User: How can a nanobody grip a surface where acidic and basic side chains sit alongside greasy ones and exposed loop backbone? That is the problem at this site on 5-formyltetrahydrofolate cyclo-ligase from Gammaproteobacteria.

The target sequence is MTASERKEEQRRELIRRRLALDEGQRERADAAISGAVRRLVDELDFGIIAGFVAHRGEPDLSAALSWLDEEDRAVLLPVVRDLDMHFRRWRPDAAMKANRFGIPEPVGSEGFAPAQIDLVLMPLVGFAADGARLGMGAGFYDRAFAFRHGRPDDLPRLVGVAYAVQEAESLPVDDWDVPLDGIITEQGLRWFE

The starting nanobody is EVQLQASGGGFVQPGGSLRLSCAASGSIFSAPIMGWFRQAPGKEREFVSAIYRFWGGFSYYADSVKGRFTISRDNSKNTVYLQMNSLRAEDTATYYCAPAYSLDDTSDYIYWGQGTQVTVSS

This is the structural model for those sequences.
């Protein structure tokens, strides 16, 4: 079985685990994740934070991101153009448009380059204890943050956001995959070394 | 323990209007998306409209209903509404509401409550 075939098989299994969580489990987990995000941003005084709109059962960051905006932080969401990912400022009253994946994106707001970002909260399908990450396979985050490869202490900090059930014992890794600096789950923040 | 009930269907002439309601209890209303689907006899269930709980209440419509249908929600009542105007014969179907985690994959819709029948005929 090729690495690509292993990734696809693991992707399906981990998505199934995530979707199997009931609504009560999700509510409690999302509240804990939101608290951990707020604490991380406050403790490290991050000013520019990229989040995401939850898709296919990902943790819902909307409460945390709204709170960060109220605290005068710049909150960004991804904007997809062709094969590239850009970032635009989001506020609760932002005009939004669905992209080709059906995901809302801000329109008309200030754009930021990836290198300007302090913290990227990254969606993922799976993660492992060594910082390996499995995404949806389109490579948007890997391309946008390729400049972080080989620079483990640079900004932005790349922090995955997931439920604990999305942890795998091991994940296949390609040379171009950008690893996580840390992970937030309902169990808290964990930094990878 | 989760209850999801669509209501408000009925018989209406072409060009008429109906307002559907979907009341949810418990934690199911916490899903990021609530959607409306419809199924005519002998056809696959098809997407009609969806609304996000957050993100300014962003809403999305199938092309076949844009401009005629309006989705809205009242979080204080845990209820989602579908205002259907300018109804056509092809809108005849059983309408279902469901929580969802994405717009583009029906396998991401968790629970299909009892539907409500909409019949548009002269």
């Amino acid at each position: 079985m090729t690495a690509s075939e292993r990734k696809e098989e693991q992707r399906r299994e981990l998505i199934r685990r995530r979707l199997a969580l009931d609504e009560g489990q999700r509510e409690r987990a999302d509240a804990a994740i939101s608290g951990a995000v707020r604490r991380l941003v406050d403790e490290l005084d991050f000013g520019i934070i990229a989040g995401f709109v939850a898709h296919r059962g990902e943790p819902d960051l909307s409460a945390a991101l709204s709170w960060l905006d109220e605290e005068d932080r710049a909150v960004l969401l991804p904007v997809v153009r062709d094969l590239d990912m850009h970032f635009r400022r989001w506020r609760p009253d932002a005009a939004m448009k669905a992209n080709r994946f059906g995901i809302p994106e801000p329109v008309g707001s200030e754009g930021f380059a990836p290198a300007q970002i302090d913290l990227v909260l990254m969606p993922l399908v799976g993660f492992a204890a060594d910082g390996a990450r499995l995404g949806m396979g389109a490579g948007f985050y890997d391309r946008a943050f390729a400049f972080r490869h080989g620079r483990p202490d640079d900004l932005p900090r790349l922090v995955g956001v997931a439920y604990a059930v999305q942890e795998a014992e091991s994940l296949p890794v390609d040379d171009w995959d950008v690893p996580l600096d840390g992970i937030i789950t309902e169990q808290g923040l964990r930094w990878f070394e | 323990e989760v209850q999801l009930q669509a209501s408000g269907g009925g018989f209406v002439q072409p060009g008429g209007s109906l307002r559907l309601s979907c009341a949810a209890s418990g934690s199911i209303f916490s899903a990021p998306i609530m959607g409306w689907f419809r199924q005519a006899p002998g056809k696959e269930r098809e997407f009609v409209s969806a609304i996000y709980r957050f993100w300014g209440g962003f809403s999305y419509y199938a092309d076949s209903v844009k401009g005629r249908f309006t989705i809205s929600r009242d979080n204080s009542k845990n209820t989602v509404y579908l205002q259907m105007n300018s109804l056509r014969a092809e809108d005849t179907a059983t309408y279902y509401c469901a929580p969802a985690y994405s717009l583009d994959d029906t396998s991401d819709y968790i629970y299909w409550g009892q539907g409500t029948q909409v019949t548009v005929s002269s």

Model: It has to cover nonpolar surface while finding partners for the polar groups it buries. Every structure and binding outcome here comes from prediction, and none from measurement. Residues are numbered sequentially along each chain, not by an antibody scheme.

User: Take Y52G, in the binder's CDR2. Is this variant an improvement or a regression?

Model: A large predicted regression. The binder's Tyr52 rests against the target's Val53 and Pro104, and with glycine no reliable pose emerges. Removing the ring probably leaves that nonpolar patch uncovered.

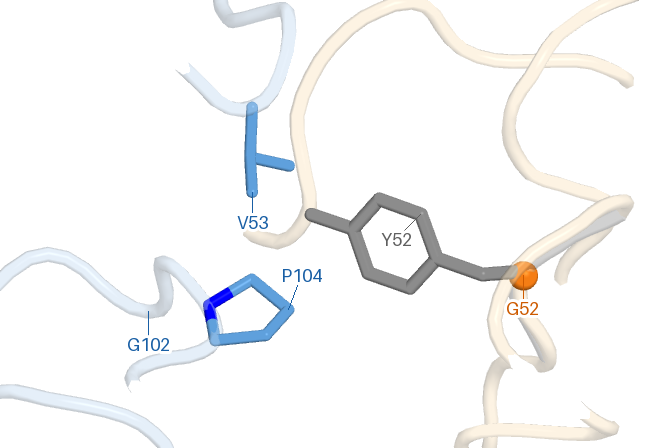
Y52G laid onto the earlier pose near target Val53, Gly102 and Pro104, with the old side chain gray, the new residue orange and target residues blue. Dashes in these pictures mark polar contacts in a single prediction; the text goes by what most predictions agree on, which may be fewer bonds.

User: Is binding better after Y52W, W55L, Y101S and I110Q together, or not?

Model: It is predicted to be far worse. Besides Tyr52, the binder gives up Trp55, which nestles among target Val53, Ser62, Leu65, Leu77 and Trp90, and Tyr101, which hydrogen-bonds to target Glu23 and Arg26. Its Ile110 has no consistent contact in the parent. The variant's placement is uncertain, and no single mutation can be blamed.

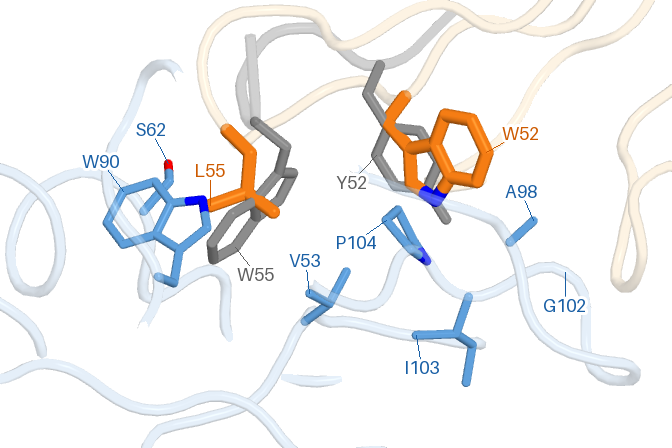
W55L and Y52W, with target Val53, Ser62, Trp90 and Pro104 among the residues drawn.

User: Characterise the combined effect of Y52F, F58Y, L103N and D105V.

Model: Strongly unfavourable in the prediction, with no dependable pose. The aromatic swaps remove a hydroxyl at binder position 52 and add one at 58, which lies along target Met96, Lys97, Ala98 and Pro104. The others replace a leucine touching target Gly102 and an aspartate salt-bridged to target Arg56. Their separate costs are unknown.

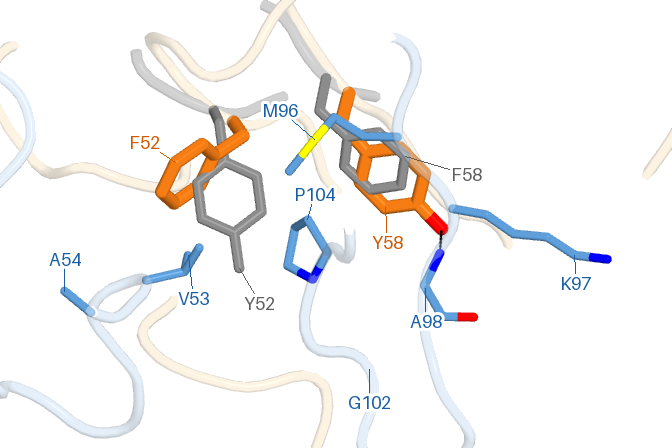
F58Y and Y52F near target Val53, Met96, Lys97, Ala98 and Pro104.

User: Does D104W, in CDR3, improve on the parent sequence or set it back?

Model: It sets predicted binding back. The binder's Asp104 only grazes target His55 and Phe101, yet the tryptophan variant has no clear pose. The bulky ring may disturb the loop, but the contacts don't explain the loss.

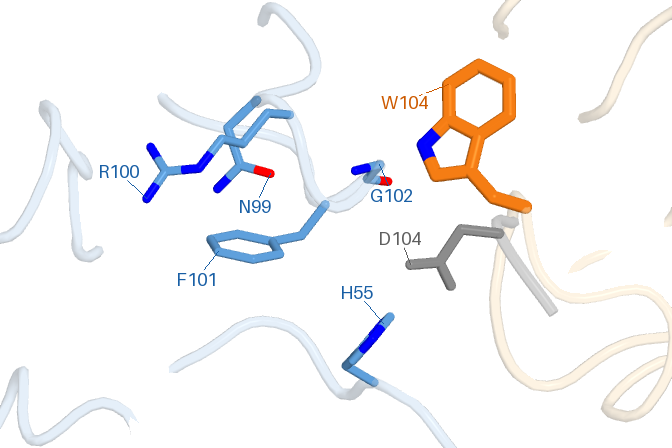
D104W near target His55, Asn99, Arg100, Phe101 and Gly102.

User: Is binding any better with S30N, in CDR1?

Model: No, it is predicted to be about the same. The binder's Ser30 sits against target Glu27, while asparagine just brushes it. That light contact seems to matter little here, and the parent keeps serine.

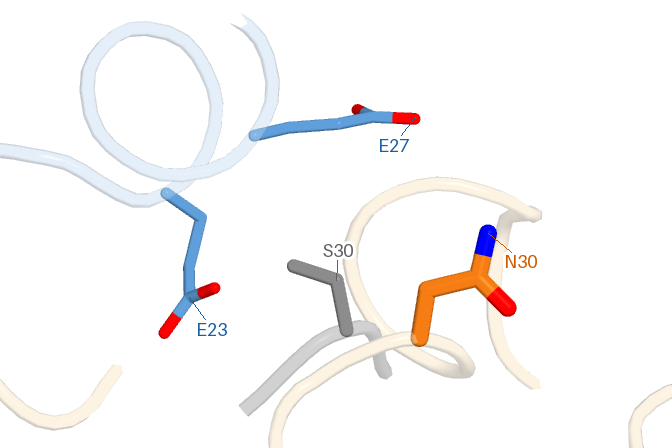
S30N beside target Glu23 and Glu27.

User: What is the effect of F54S, in CDR2?

Model: Favourable: predicted binding improves. The binder's Phe54 lies against target Asp60 and Ser62, both polar, whereas serine makes a hydrogen bond to that Ser62. A small hydroxyl plausibly suits this spot better than a greasy ring. F54S joins the parent sequence.

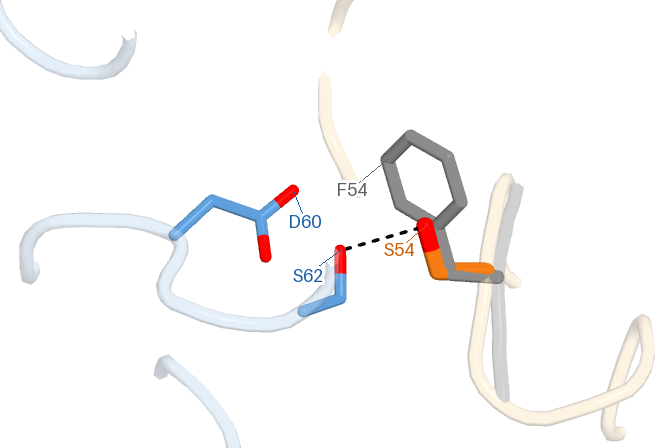
F54S beside target Asp60 and Ser62.

User: Is Y52V an improvement or a regression?

Model: A steep regression in the prediction, with no trustworthy pose. Valine is hydrophobic, but probably too short to cover target Val53 and Pro104 as tyrosine does. Taken with the glycine result, this suggests that reach and shape matter.

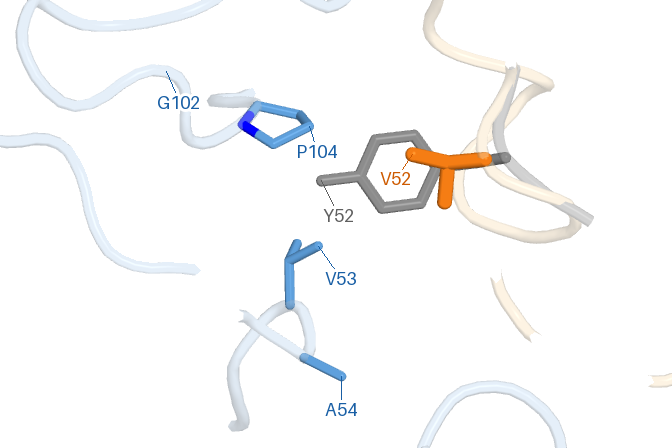
Y52V near target Val53, Ala54, Gly102 and Pro104.

User: Does Y101D, in CDR3, make binding better, or not?

Model: It makes predicted binding worse. The binder's Tyr101 leans on target Leu19, Arg26, Arg56 and Gly57, hydrogen-bonds to Glu23, and pairs backbone to backbone with Arg56. The variant cannot be placed with confidence. Despite the nearby arginines, aspartate may be too short and may repel target Glu23.

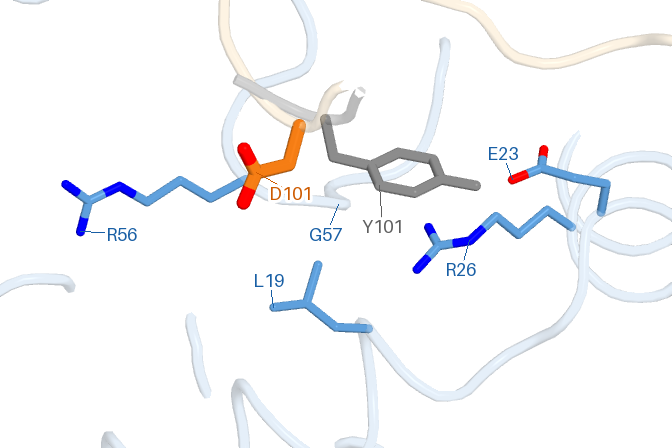
Y101D among target Leu19, Glu23, Arg26, Arg56 and Gly57.

User: How would you characterise F58W, in CDR2?

Model: Neutral: predicted binding hardly moves. Tryptophan keeps phenylalanine's packing on target Met96, Lys97, Ala98 and Pro104 and adds a hydrogen bond to the Met96 backbone, while binder Ser27 loses touch with target Glu23. There seems to be room for a larger ring, but no net reward, so Phe58 stays.

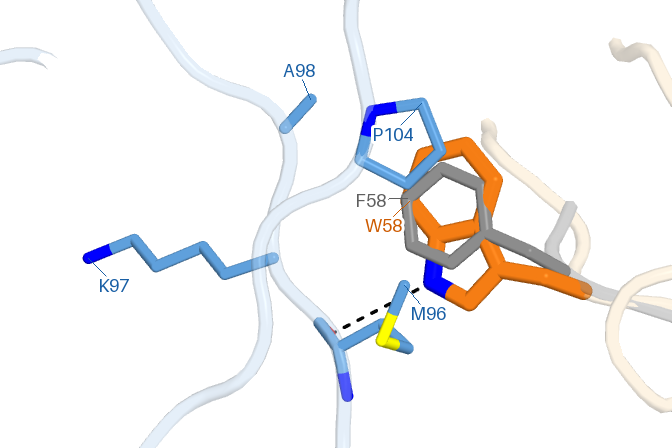
F58W alongside target Met96, Lys97, Ala98 and Pro104.

User: Is Y109P, in CDR3, a step forward or back?

Model: Neither; it is predicted to perform on par. Proline gives up the contact between binder Tyr109 and target Leu19, while binder Tyr101 gains a backbone hydrogen bond to target Gly57. These may offset each other, and the parent keeps Tyr109.

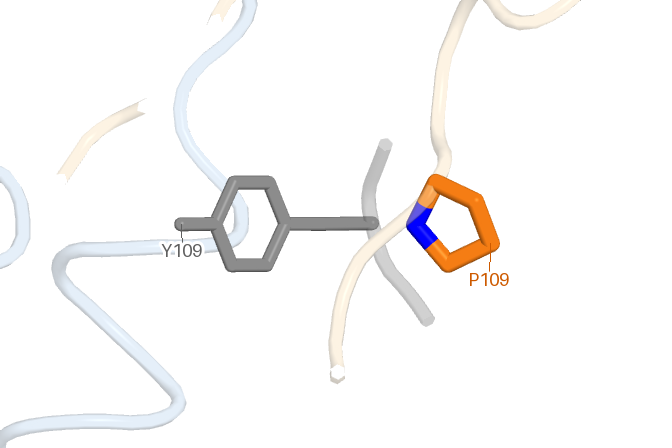
Y109P with the old binder laid onto the new pose and no target residue close enough to draw.

User: Is binding better after P32Y, in CDR1?

Model: Better, yes, by prediction. The binder's Pro32 scarcely reaches target Asp60. Tyrosine packs against both Asp60 and Ala54 and hydrogen-bonds to the Ala54 backbone, and binder Trp55 picks up target Phe52. A long ring with a polar tip seems well matched to this loop's exposed backbone. P32Y is carried forward.

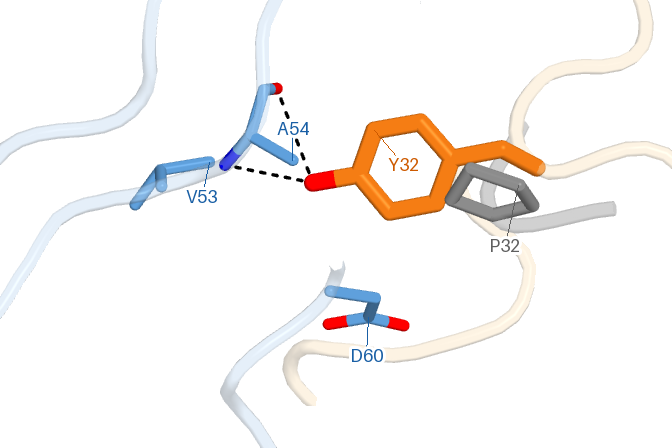
P32Y near target Val53, Ala54 and Asp60.

User: Characterise Y52H, Y101P, S102K and L103I as a set.

Model: Very unfavourable: predicted binding suffers, and the pose is unresolved. In the parent, binder Tyr52 touches target Pro104 and hydrogen-bonds to the backbone of target Gly102, which binder Leu103 also contacts. Binder Tyr101 and Ser102 both meet target Arg56. Proline cannot donate a backbone hydrogen bond and lysine could repel that arginine, but neither effect is isolated.

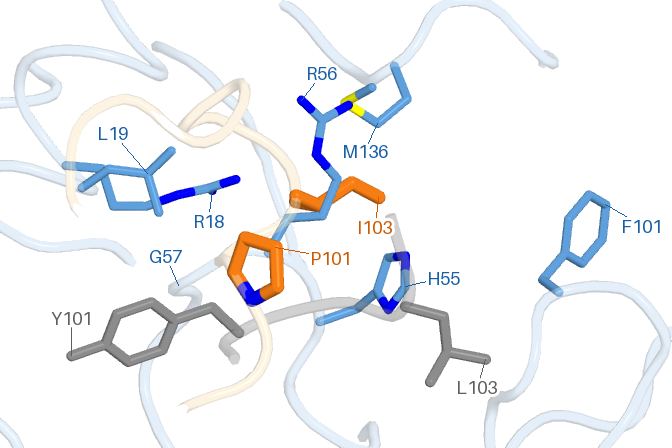
Y101P and L103I laid onto the earlier pose, near target Leu19, His55, Arg56, Gly57 and Phe101.

User: Is A31D, in CDR1, an improvement or a regression?

Model: A large predicted regression, leaving no convincing pose. The binder's Ala31 makes only glancing contact with target Glu23, but an aspartate there would bring two carboxylates together. Repulsion is a likely cause.

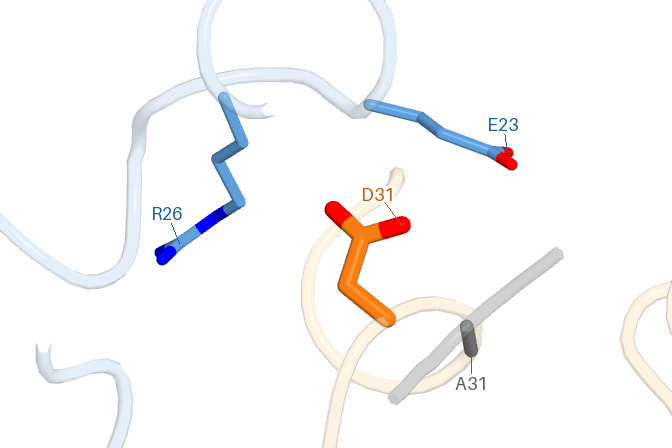
A31D near target Glu23 and Arg26.

User: Do F29K, A100G, Y101R and S102G together give better binding, or not?

Model: Far better, the prediction says, and the pose shifts. Binder Lys29 reaches target Glu27, where phenylalanine had no regular partner. Binder Arg101 trades tyrosine's wider contacts for a salt bridge to target Glu23, though it also lies against the like-charged Arg26. Neither new glycine holds a contact, so Ser102's packing on target Arg56 goes.

Elsewhere, binder Ser27 and Ser30 gain hydrogen bonds to target Glu27 and Glu23 respectively, and binder Tyr32 meets target His55. Binder Trp55, Tyr60 and Leu103 let go of target Phe52, Ala98 and Gly102, in that order. Positive charge plausibly suits the glutamates, and the glycines may let CDR3 resettle, but credit belongs to the set. All four enter the parent sequence.

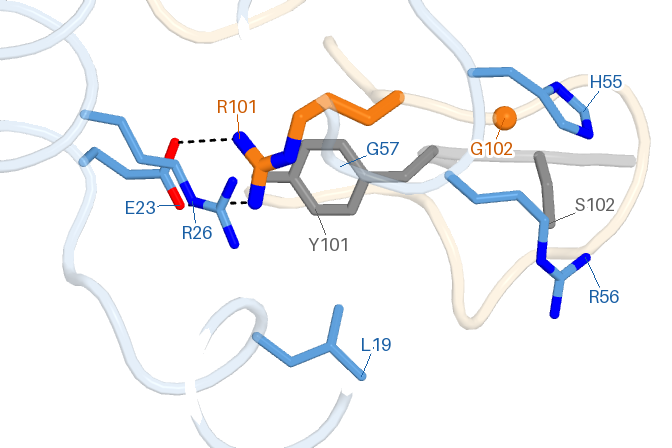
Y101R and S102G near target Leu19, Glu23, Arg26, His55, Arg56 and Gly57.

User: What does F58A do to binding?

Model: Predicted binding suffers badly. Alanine keeps target Pro104 but loses phenylalanine's hold on Met96, Lys97 and Ala98. Binder Trp55 gains target Met96 and Pro104, and Tyr52 trades target Val53 for a hydrogen bond to the Gly102 backbone, while Lys29 and Ser30 lose packing on the glutamates. The ring appears to steady the wider interface.

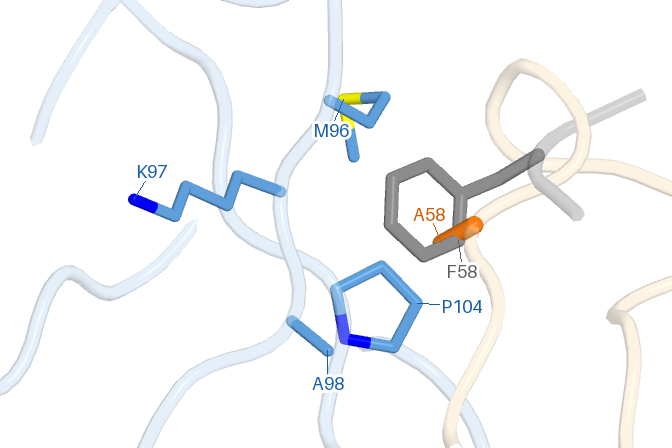
F58A alongside target Met96, Lys97, Ala98 and Pro104.

User: Is I110R, in CDR3, a gain or a loss against the parent sequence?

Model: A large predicted loss. Binder Ile110 now packs against target Glu23. Arginine forms no salt bridge there and instead hydrogen-bonds to the backbone of target Leu19, while binder Arg101 gains a backbone bond to target Arg56. Lost packing or crowded positive charge may outweigh those bonds, though the contacts don't settle it.

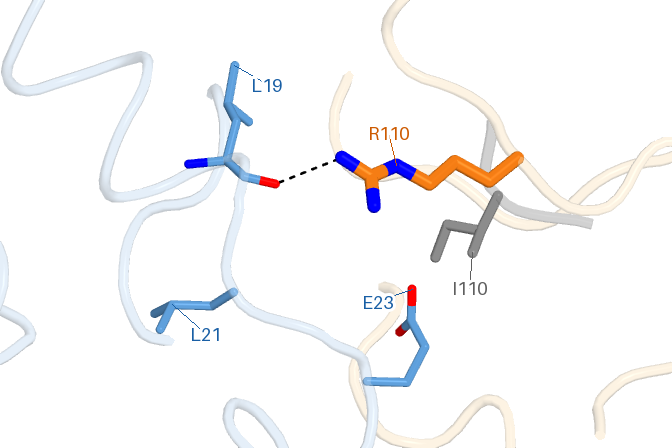
I110R near target Leu19, Leu21 and Glu23.

User: Is binding better with F58L?

Model: No, it is predicted to be worse, though less so than with alanine. Leucine retains target Lys97, Ala98 and Pro104 but misses Met96. Binder Trp55 gains target Met96 and Pro104, Tyr60 regains target Ala98, and Tyr52 loses target Val53. An aliphatic side chain seems only a partial substitute for a broad ring.

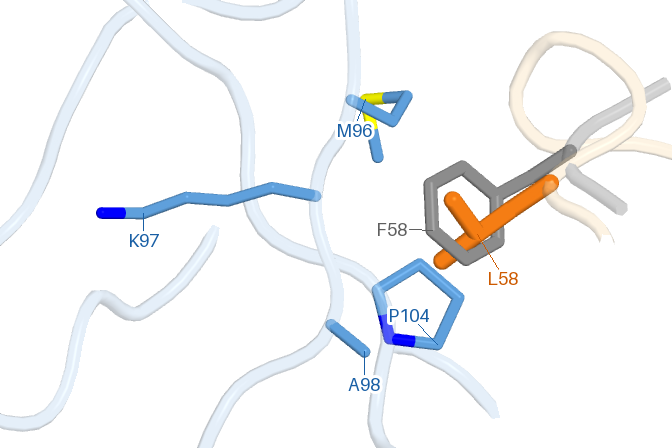
F58L alongside target Met96, Lys97, Ala98 and Pro104.

User: Characterise the effect of G56R, in CDR2.

Model: Sharply unfavourable in the prediction. The binder's Gly56 only skims target Pro92. Arginine packs on Pro92 and Asp93 and hydrogen-bonds to the Asp93 backbone, and binder Arg101 again bonds to the target's Arg56 backbone. However, binder Trp55 loses target Leu65. Replacing the flexible glycine may reshape the loop and unseat its neighbour, costing more than the new contacts return.

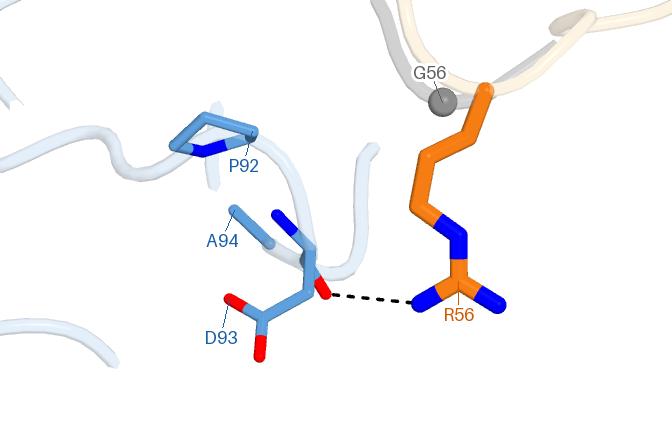
G56R near target Pro92, Asp93 and Ala94.

User: Which design comes out best overall?

Model: The one carrying F29K, P32Y, F54S, A100G, Y101R and S102G. It is predicted to bind far better than the start, with a confidently modelled interface.

Its sequence is EVQLQASGGGFVQPGGSLRLSCAASGSIKSAYIMGWFRQAPGKEREFVSAIYRSWGGFSYYADSVKGRFTISRDNSKNTVYLQMNSLRAEDTATYYCAPGRGLDDTSDYIYWGQGTQVTVSS

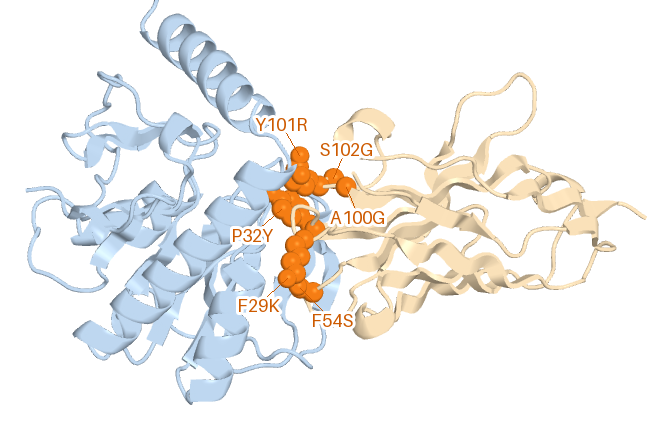
The whole final complex, with the target pale blue, the binder pale orange and side chains that differ from the start as orange spheres.

User: So what does this target want from a binder?

Model: The predictions favour aromatic CDR2 side chains on the nonpolar surface: Tyr52 over target Val53 and Pro104, and phenylalanine or tryptophan at 58 along target Met96 to Ala98. Binder Trp55 sits against target Leu65, Leu77 and Trp90, though it is never changed alone. On the polar surface, they favour a small hydroxyl at binder position 54 for target Ser62, and tyrosine at 32, which in the final pose hydrogen-bonds to the backbone of target Gly57 and Glu58.

Facing target Glu23 and Glu27, they favour the hydrogen-bonding Ser27 and Ser30, the packing of Ile110, and Lys29 and Arg101 as a set with glycines at 100 and 102.

They disfavour shrinking binder positions 52 or 58, placing aspartate at 31 or 101 near target Glu23, and putting tryptophan at 104. They also disfavour arginine at 56 or 110, where a new hydrogen bond comes at the expense of existing packing.